The target is a saccharopine dehydrogenase NADP binding domain-containing protein from Bacillales, possibly just one domain of it. The site spans strands, helices and loops, with charged side chains bordering a hydrophobic patch. The binder is a 126-residue nanobody.

Target sequence: MMKQDIVVVGGYGHVGGQICKMLGDVYPGRVYAAGRRLEQAESFCQTMNGKVKPLQLTADESVDWQWLERTKLVIMCIDQESPAFARKCLMNGTHYMDISAKGSFLSQLEKLNAESCEATGVLSVGLALV

Starting binder: QVQLQESGGGLVQAGGSLRLSCAASGGTFSWYPVAWFRQAPGKAREFAAGIDDDGSRTDYEDSVKGRFTISRDNAKNTMYLQMNSLKPEDTAVYYCAADRVNTLGIRRDPEDYGYWGKGTQVTVSS

A model of the two together, with the target as the first chain:
């Protein structure tokens, strides 16, 4: 019903992990450390006092869209060569922030923003981490 | 990893009620969507009901909708299945399962679940 969750892709890496820790303090229980390796996500989340939860993401187009229905924001911390994942987020009404993408991706993301009326994709360069 | 144990099965007359419990240990229960599956004699294991990790969404197989209610209490590491208006067709071994991939969705395919209990028998007599 309501989009409440924040999904950090690459969330158990160095940068993603710091983002998860900070957001988990502000939004406890709504932050997911996501990536392909569930065991690594679980190990990271064991240190978070229940504030951050693991999420395994698959890259397959057949992946169930149900997780996007709950997701307000995706923060992408790994390189994407294609806008396909960002497009899925925006077309589902999920906001998208990319902190690792090259400037050429900005043009692609702005085209997606023009196609979406429900959500916005942004690039964030040099995201301040405490 | 998470270990699951069902309880509450038994013999009940048609029209009666049972409440199944699934207790979790050895992991963080609140991380996982969980579900009840059932296996009737001579049939494949089939989805009965599922609930997401925080309990905000539920899903039911059509033949149990309106009669069964799934719930969870993450503080007690327990999931429940309240079964009302039981029919002989509900006779099965009922299994508690947790979604090992933790995709936030409620999946109906038993192959998407990585943690399973041993099952509890429910027998509904006419």
């Amino acid at each position: 019903m309501m989009k409440q969750d924040i999904v950090v892709v690459g969330g158990y890496g160095h940068v993603g992990g710091q983002i998860c820790k900070m957001l988990g303090d502000v939004y406890p229980g709504r932050v997911y450390a996501a990536g392909r390796r569930l065991e690594q996500a679980e190990s990271f989340c064991q240190t978070m006092n229940g504030k951050v939860k693991p999420l395994q993401l698959t890259a397959d187009e057949s992946v169930d869209w149900q997780w996007l229905e709950r997701t307000k924001l995706v923060i992408m911390c790994i390189d994407q060569e294609s806008p396909a994942f960002a497009r899925k987020c925006l077309m589902n009404g999920t906001h998208y922030m990319d902190i690792s993408a090259k400037g050429s991706f900005l043009s692609q993301l702005e085209k997606l923003n023009a196609e979406s009326c429900e959500a916005t994709g942004v690039l964030s360069v040099g995201l301040a981490l405490v | 990893q998470v270990q699951l144990q069902e309880s509450g099965g038994g013999l009940v007359q048609a029209g009666g009620s049972l409440r199944l419990s699934c207790a979790a240990s050895g992991g963080t229960f609140s991380w996982y969507p969980v579900a009840w599956f059932r296996q009737a004699p001579g049939k494949a294991r089939e989805f009965a009901a599922g609930i997401d990790d925080d309990g905000s969404r539920t899903d039911y197989e059509d033949s149990v909708k309106g009669r069964f209610t799934i719930s969870r209490d993450n503080a007690k590491n327990t999931m429940y299945l309240q079964m009302n208006s039981l029919k002989p067709e509900d006779t099965a071994v009922y299994y508690c399962a947790a979604d090992r991939v933790n995709t936030l969705g409620i999946r109906r395919d038993p192959e998407d679940y990585g943690y399973w209990g041993k099952g509890t028998q429910v027998t509904v007599s006419s």

Numbering runs sequentially along each chain. Every structure and binding outcome here is predicted, and nothing has been measured. Each mutant is made from, and compared with, the parent sequence, meaning the best design so far.

## Y32R

In CDR1, binder Y32 hydrogen-bonds to target E42. If we introduce Y32R, should we expect the binder to improve?

No, expect a large decline. The model finds no reliable binding arrangement. Arginine could in principle pair with glutamate, so charge alone does not explain this.

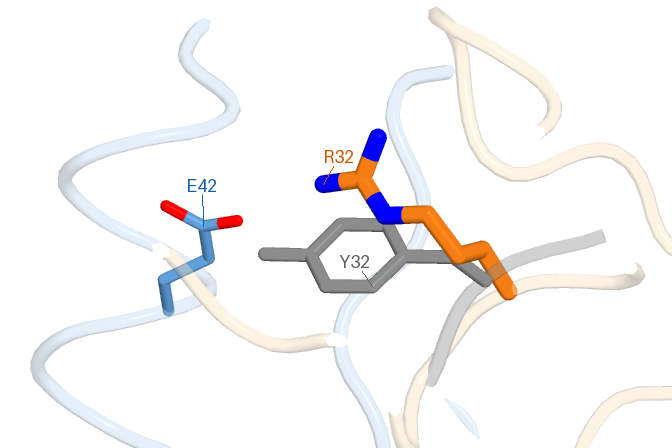
Y32R beside target E42, with the old side chain gray, the new one orange and target residues blue. The close-ups each come from a single predicted structure, whose polar contacts are dashed; the description keeps to bonds found in a majority of the models.

## V101T

In CDR3, binder V101 rests against target Q56. True or false: V101T weakens predicted binding?

False, it is predicted to strengthen it. Threonine still lies against Q56, and its similar shape with an added hydroxyl may suit that polar neighbor. V101T joins the parent sequence.

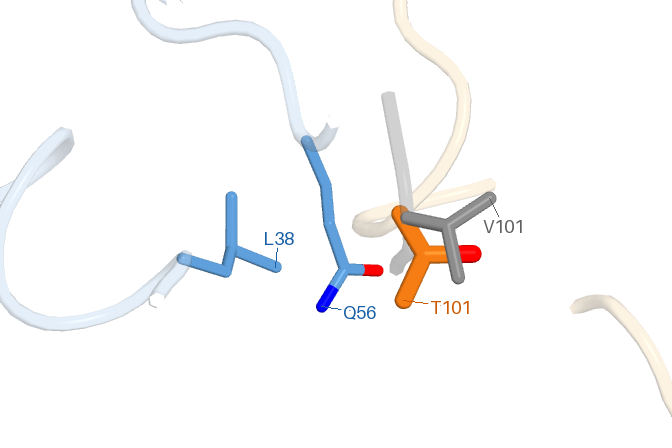
V101T with target L38 and Q56.

## D52E, R57W and R100I

In CDR2, binder D52 forms a salt bridge with target R70, while binder R57 pairs with target E69, lies against R70 and hydrogen-bonds to the Q66 backbone. In CDR3, R100 touches target L38 and pairs with E42. Is the D52E, R57W, R100I mutant predicted to outperform its parent?

No, it underperforms. E52 and W57 make no lasting contact, and I100 keeps only L38. The binder shifts, gaining some packing elsewhere, but its D53 and D54 lose target R70. The broken charge pairs probably matter, though no single replacement can be blamed.

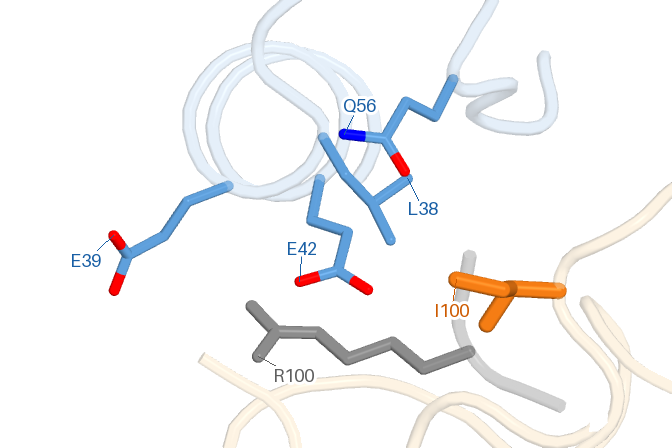
R100I with target L38, E39, E42 and Q56.

## D53L

In CDR2, binder D53 hydrogen-bonds to target Y32 and forms salt bridges with target K53 and R70. Should we expect D53L to help?

No, expect a steep drop, with no dependable pose. Leucine offers neither charge nor hydrogen bonding, which this basic spot probably requires.

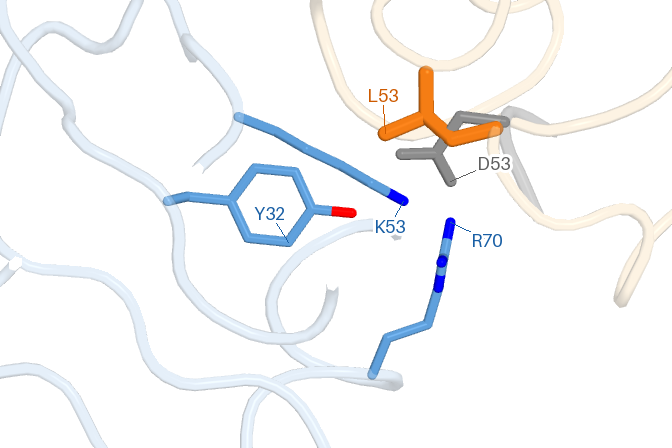
D53L with target Y32, K53 and R70.

## W31Y

In CDR1, binder W31 lies across target E42, C45, Q46, K53 and P54. True or false: W31Y makes a weaker binder in the model?

True, much weaker. Tyrosine keeps K53 and P54 and hydrogen-bonds to the C45 backbone, but loses the packing along the helix. Its smaller ring likely cannot cover both helix and strand.

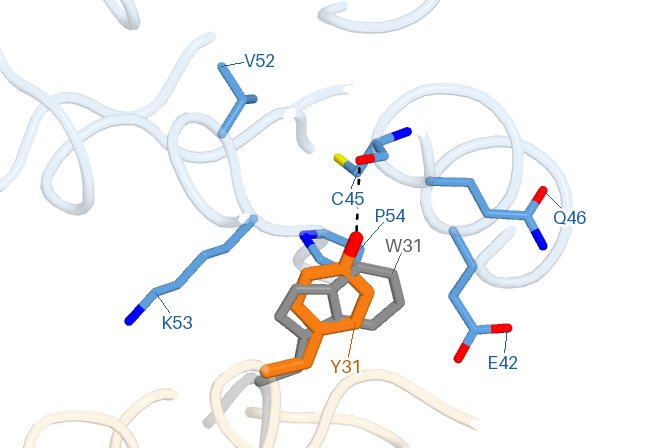
W31Y with target E42, C45, Q46, K53 and P54.

## S56N, L104F and R107K

Binder S56, in CDR2, grazes target R70. In CDR3, L104 sits against target Y32, L55 and W67, and R107 brushes target D64. Is it correct that S56N, L104F and R107K together beat the parent sequence?

Correct, they are predicted to bind better. F104 keeps leucine's partners and adds target D5, V7 and R70, while N56 skims target M1 and Q4, and K107 has no stable partner. Fuller packing is a plausible cause, although this mutant cannot separate the replacements. All three are carried forward.

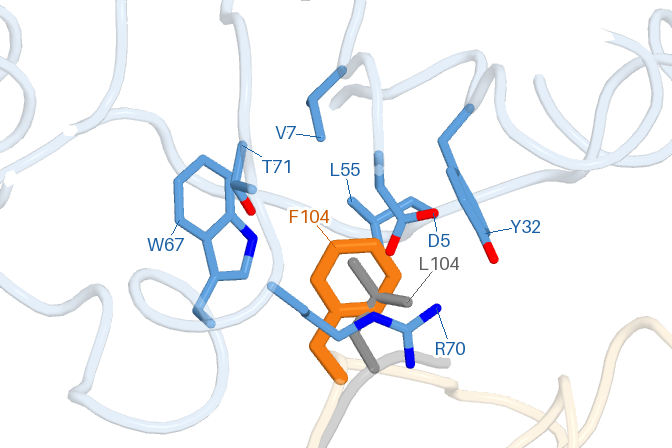
L104F with target D5, V7, Y32, L55, W67 and R70.

## Y32V

Binder Y32 only just reaches target E42 in the current parent. Would we expect Y32V to improve binding?

No, expect a sharp decline, with no convincing pose. So faint a contact does not explain this. Perhaps the branched valine disturbs CDR1.

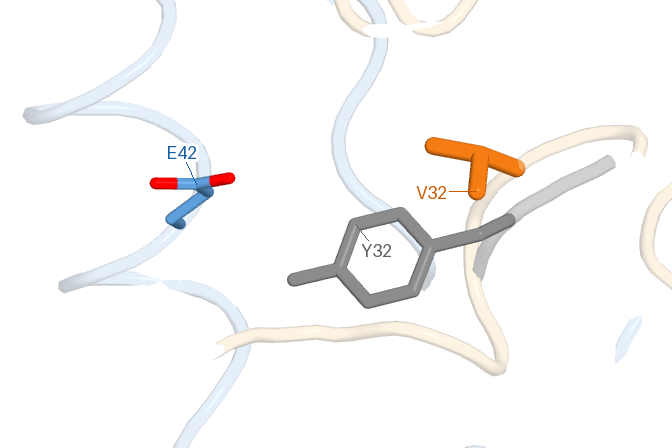
Y32V beside target E42.

## D99E

Binder D99, in CDR3, has no persistent contact with the target. True or false: D99E lowers predicted affinity?

False, predicted affinity rises. E99 has no steady partner either, but binder T101 gains a hydrogen bond to target Q56, N102 settles against target L55, and D53 against target Y32. The longer side chain may act indirectly by adjusting the loop. D99E enters the parent sequence.

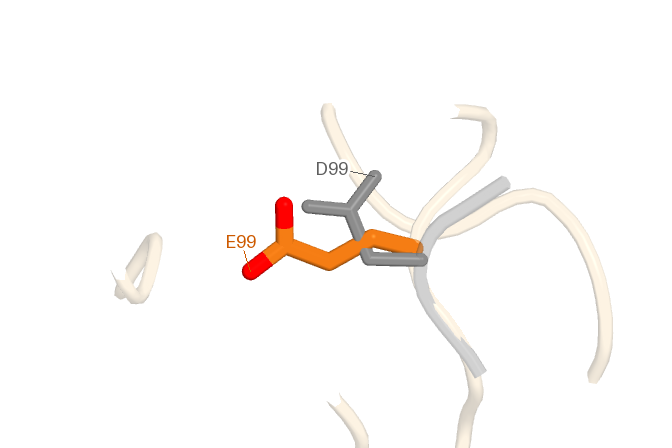
D99E, with no target residue near enough to draw.

## F104I

Binder F104 nestles among target D5, V7, Y32, L55, W67 and R70. Does the F104I mutant outperform its parent in the model?

No, it falls far behind. Isoleucine misses D5 and V7, and binder D53 and T101 also lose some packing. Hydrophobicity alone seems insufficient without the ring's reach.

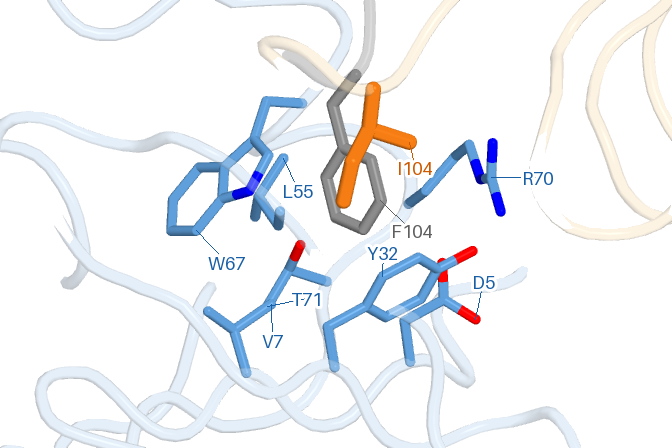
F104I with target D5, V7, Y32, L55, W67 and R70.

## D53N, R57F and F104Y

Binder D53 pairs with target K53 and R70, R57 pairs with target E69 while touching M1 and R70, and F104 occupies the hydrophobic patch. If we introduce D53N, R57F and F104Y, should we expect a gain?

No, expect a large loss. N53 hydrogen-bonds to target Y32 and R70 but cannot form salt bridges, and F57 loses E69. Y104 hydrogen-bonds to target D5 but loses V7. Lost charge pairing may contribute, though the effects are entangled.

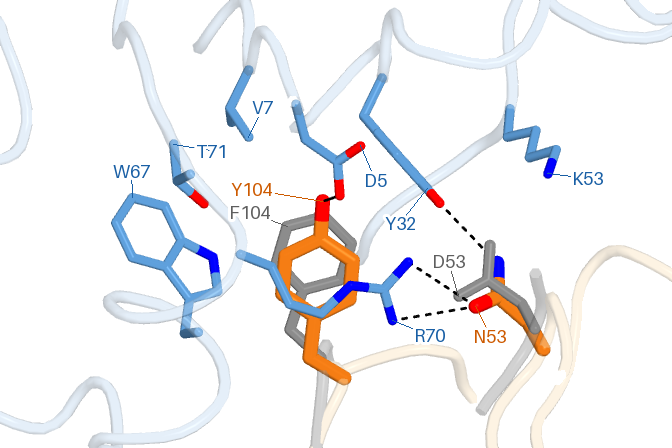
F104Y and D53N with target D5, V7, Y32, K53, W67 and R70.

## R57Y, T103G and F104L

Binder R57 pairs with target E69, T103 in CDR3 leans on target Q56, and F104 reaches across the patch to target V7. True or false: R57Y, T103G and F104L together weaken predicted binding?

True, and by a wide margin. Y57 only grazes target M1 and M2, G103 hardly reaches target L55, and L104 keeps just Y32, L55 and W67. Each position gives up contact, so any could contribute.

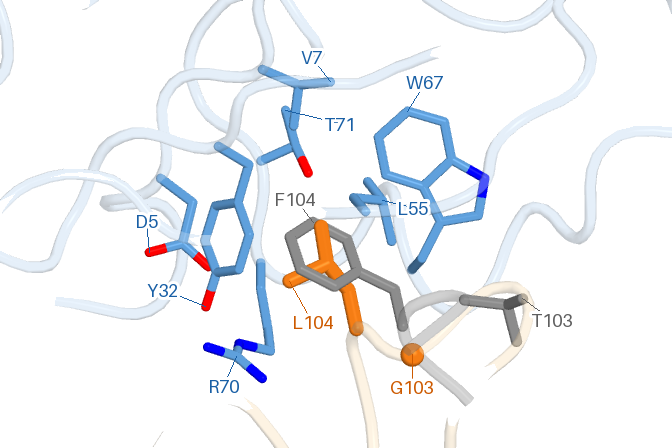
F104L and T103G with target V7, Y32, L55, W67 and R70.

## Y32N

In this parent, binder Y32 hydrogen-bonds to target E42. Is it correct that Y32N is predicted to bind better?

Incorrect, it performs on par, and the parent sequence stays. N32 makes no regular contact, and binder T101 loses its hydrogen bond to target Q56. The bond to E42 therefore looks dispensable. The contacts do not explain why asparagine is tolerated when arginine and valine, tried in earlier parents, are not.

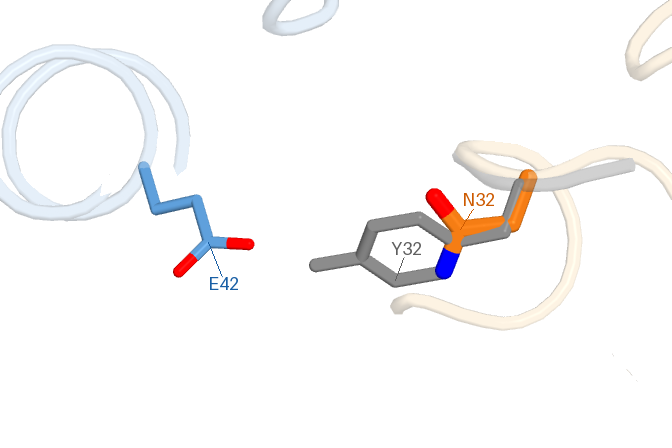
Y32N beside target E42.

## D54Q, N56M and F104I

In CDR2, binder D54 pairs with target R70 but sits near the like-charged D5, and N56 touches target M1. F104 covers the hydrophobic patch. Should we expect improvement from D54Q, N56M and F104I?

No, expect a major decline. Q54 trades its salt bridge for hydrogen bonds to target D5, R30, Y32 and the G29 backbone. M56 loses contact, and I104 keeps only target L55, W67 and R70. F104I is very costly alone, so the other replacements are hard to judge.

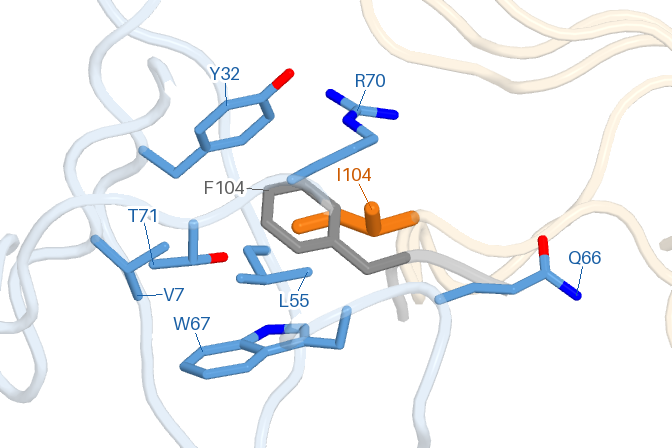
F104I with target V7, Y32, L55, W67 and R70.

## T28A

In CDR1, binder T28 lightly brushes target Q46. True or false: T28A makes the binder weaker?

False, predicted binding barely shifts. Alanine loses the contact, which was probably too peripheral to matter. The parent sequence is kept.

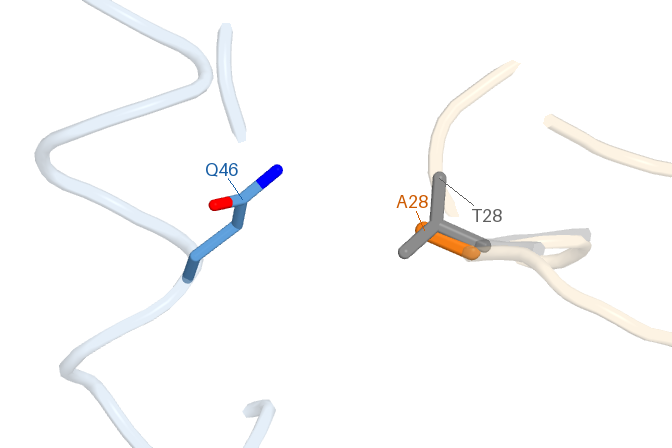
T28A beside target Q46.

## D53G

Binder D53 hydrogen-bonds to target Y32 and pairs with target K53 and R70. Is D53G predicted to outperform the parent?

No, it does far worse, and no trustworthy pose emerges. Since both leucine and glycine fare badly, the likely cause is loss of the carboxylate rather than crowding.

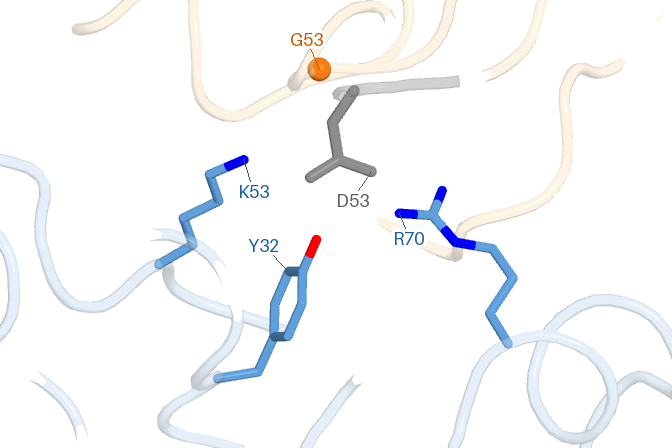
D53G with target Y32, K53 and R70.

## S30H, D53L and F104L

The backbone of binder S30, in CDR1, hydrogen-bonds to target K53. Binder D53 pairs with that lysine and target R70, and F104 lies in the patch. Would we expect S30H, D53L and F104L to improve the binder?

No, expect a severe drop, with the model unable to place the binder reliably. D53L alone does the same in an earlier parent, so little can be concluded about S30H.

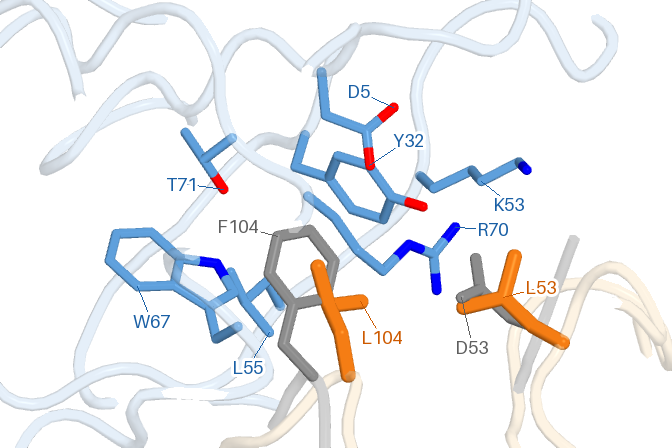
F104L and D53L with target Y32, K53, L55, W67 and R70.

## F104L

Binder F104 contacts target D5, V7, Y32, L55, W67 and R70. True or false: F104L alone, restoring the starting residue, weakens predicted binding?

True, greatly. Leucine loses D5, V7 and R70. Binder K107 gains a salt bridge to target D64, but binder S30 and Y32 lose their hydrogen bonds. This isolates the value of phenylalanine, whose broad ring probably steadies the wider interface.

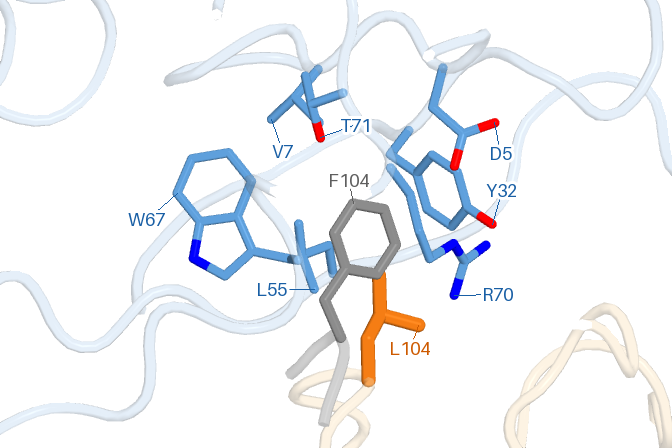
F104L with target D5, V7, Y32, L55, W67 and R70.

## What does this target want?

The best design carries S56N, D99E, V101T, L104F and R107K. It is predicted to bind far better than the start, with a confidently modelled interface.

Final binder: QVQLQESGGGLVQAGGSLRLSCAASGGTFSWYPVAWFRQAPGKAREFAAGIDDDGNRTDYEDSVKGRFTISRDNAKNTMYLQMNSLKPEDTAVYYCAAERTNTFGIKRDPEDYGYWGKGTQVTVSS

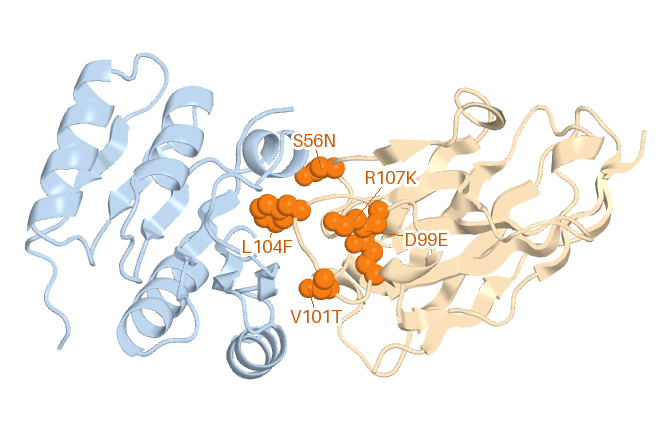
The final complex, with the target pale blue, the binder pale orange and side chains that differ from the start as orange spheres.

The predictions favor three anchors on the binder: phenylalanine at 104 on the patch around target V7, Y32, L55 and W67, aspartate at 53 between target K53 and R70, and tryptophan at 31 spanning the helix and neighboring strand. They also favor threonine at 101 beside target Q56, and glutamate at 99, apparently acting indirectly. Binder D52, D54 and R57 complement target R70 and E69 and seem worth keeping, though they are replaced only in combination.

The predictions argue against leucine or isoleucine at 104, an uncharged residue at 53, tyrosine at 31, and arginine or valine at 32. Alanine at 28 and asparagine at 32 are tolerated, with no predicted gain.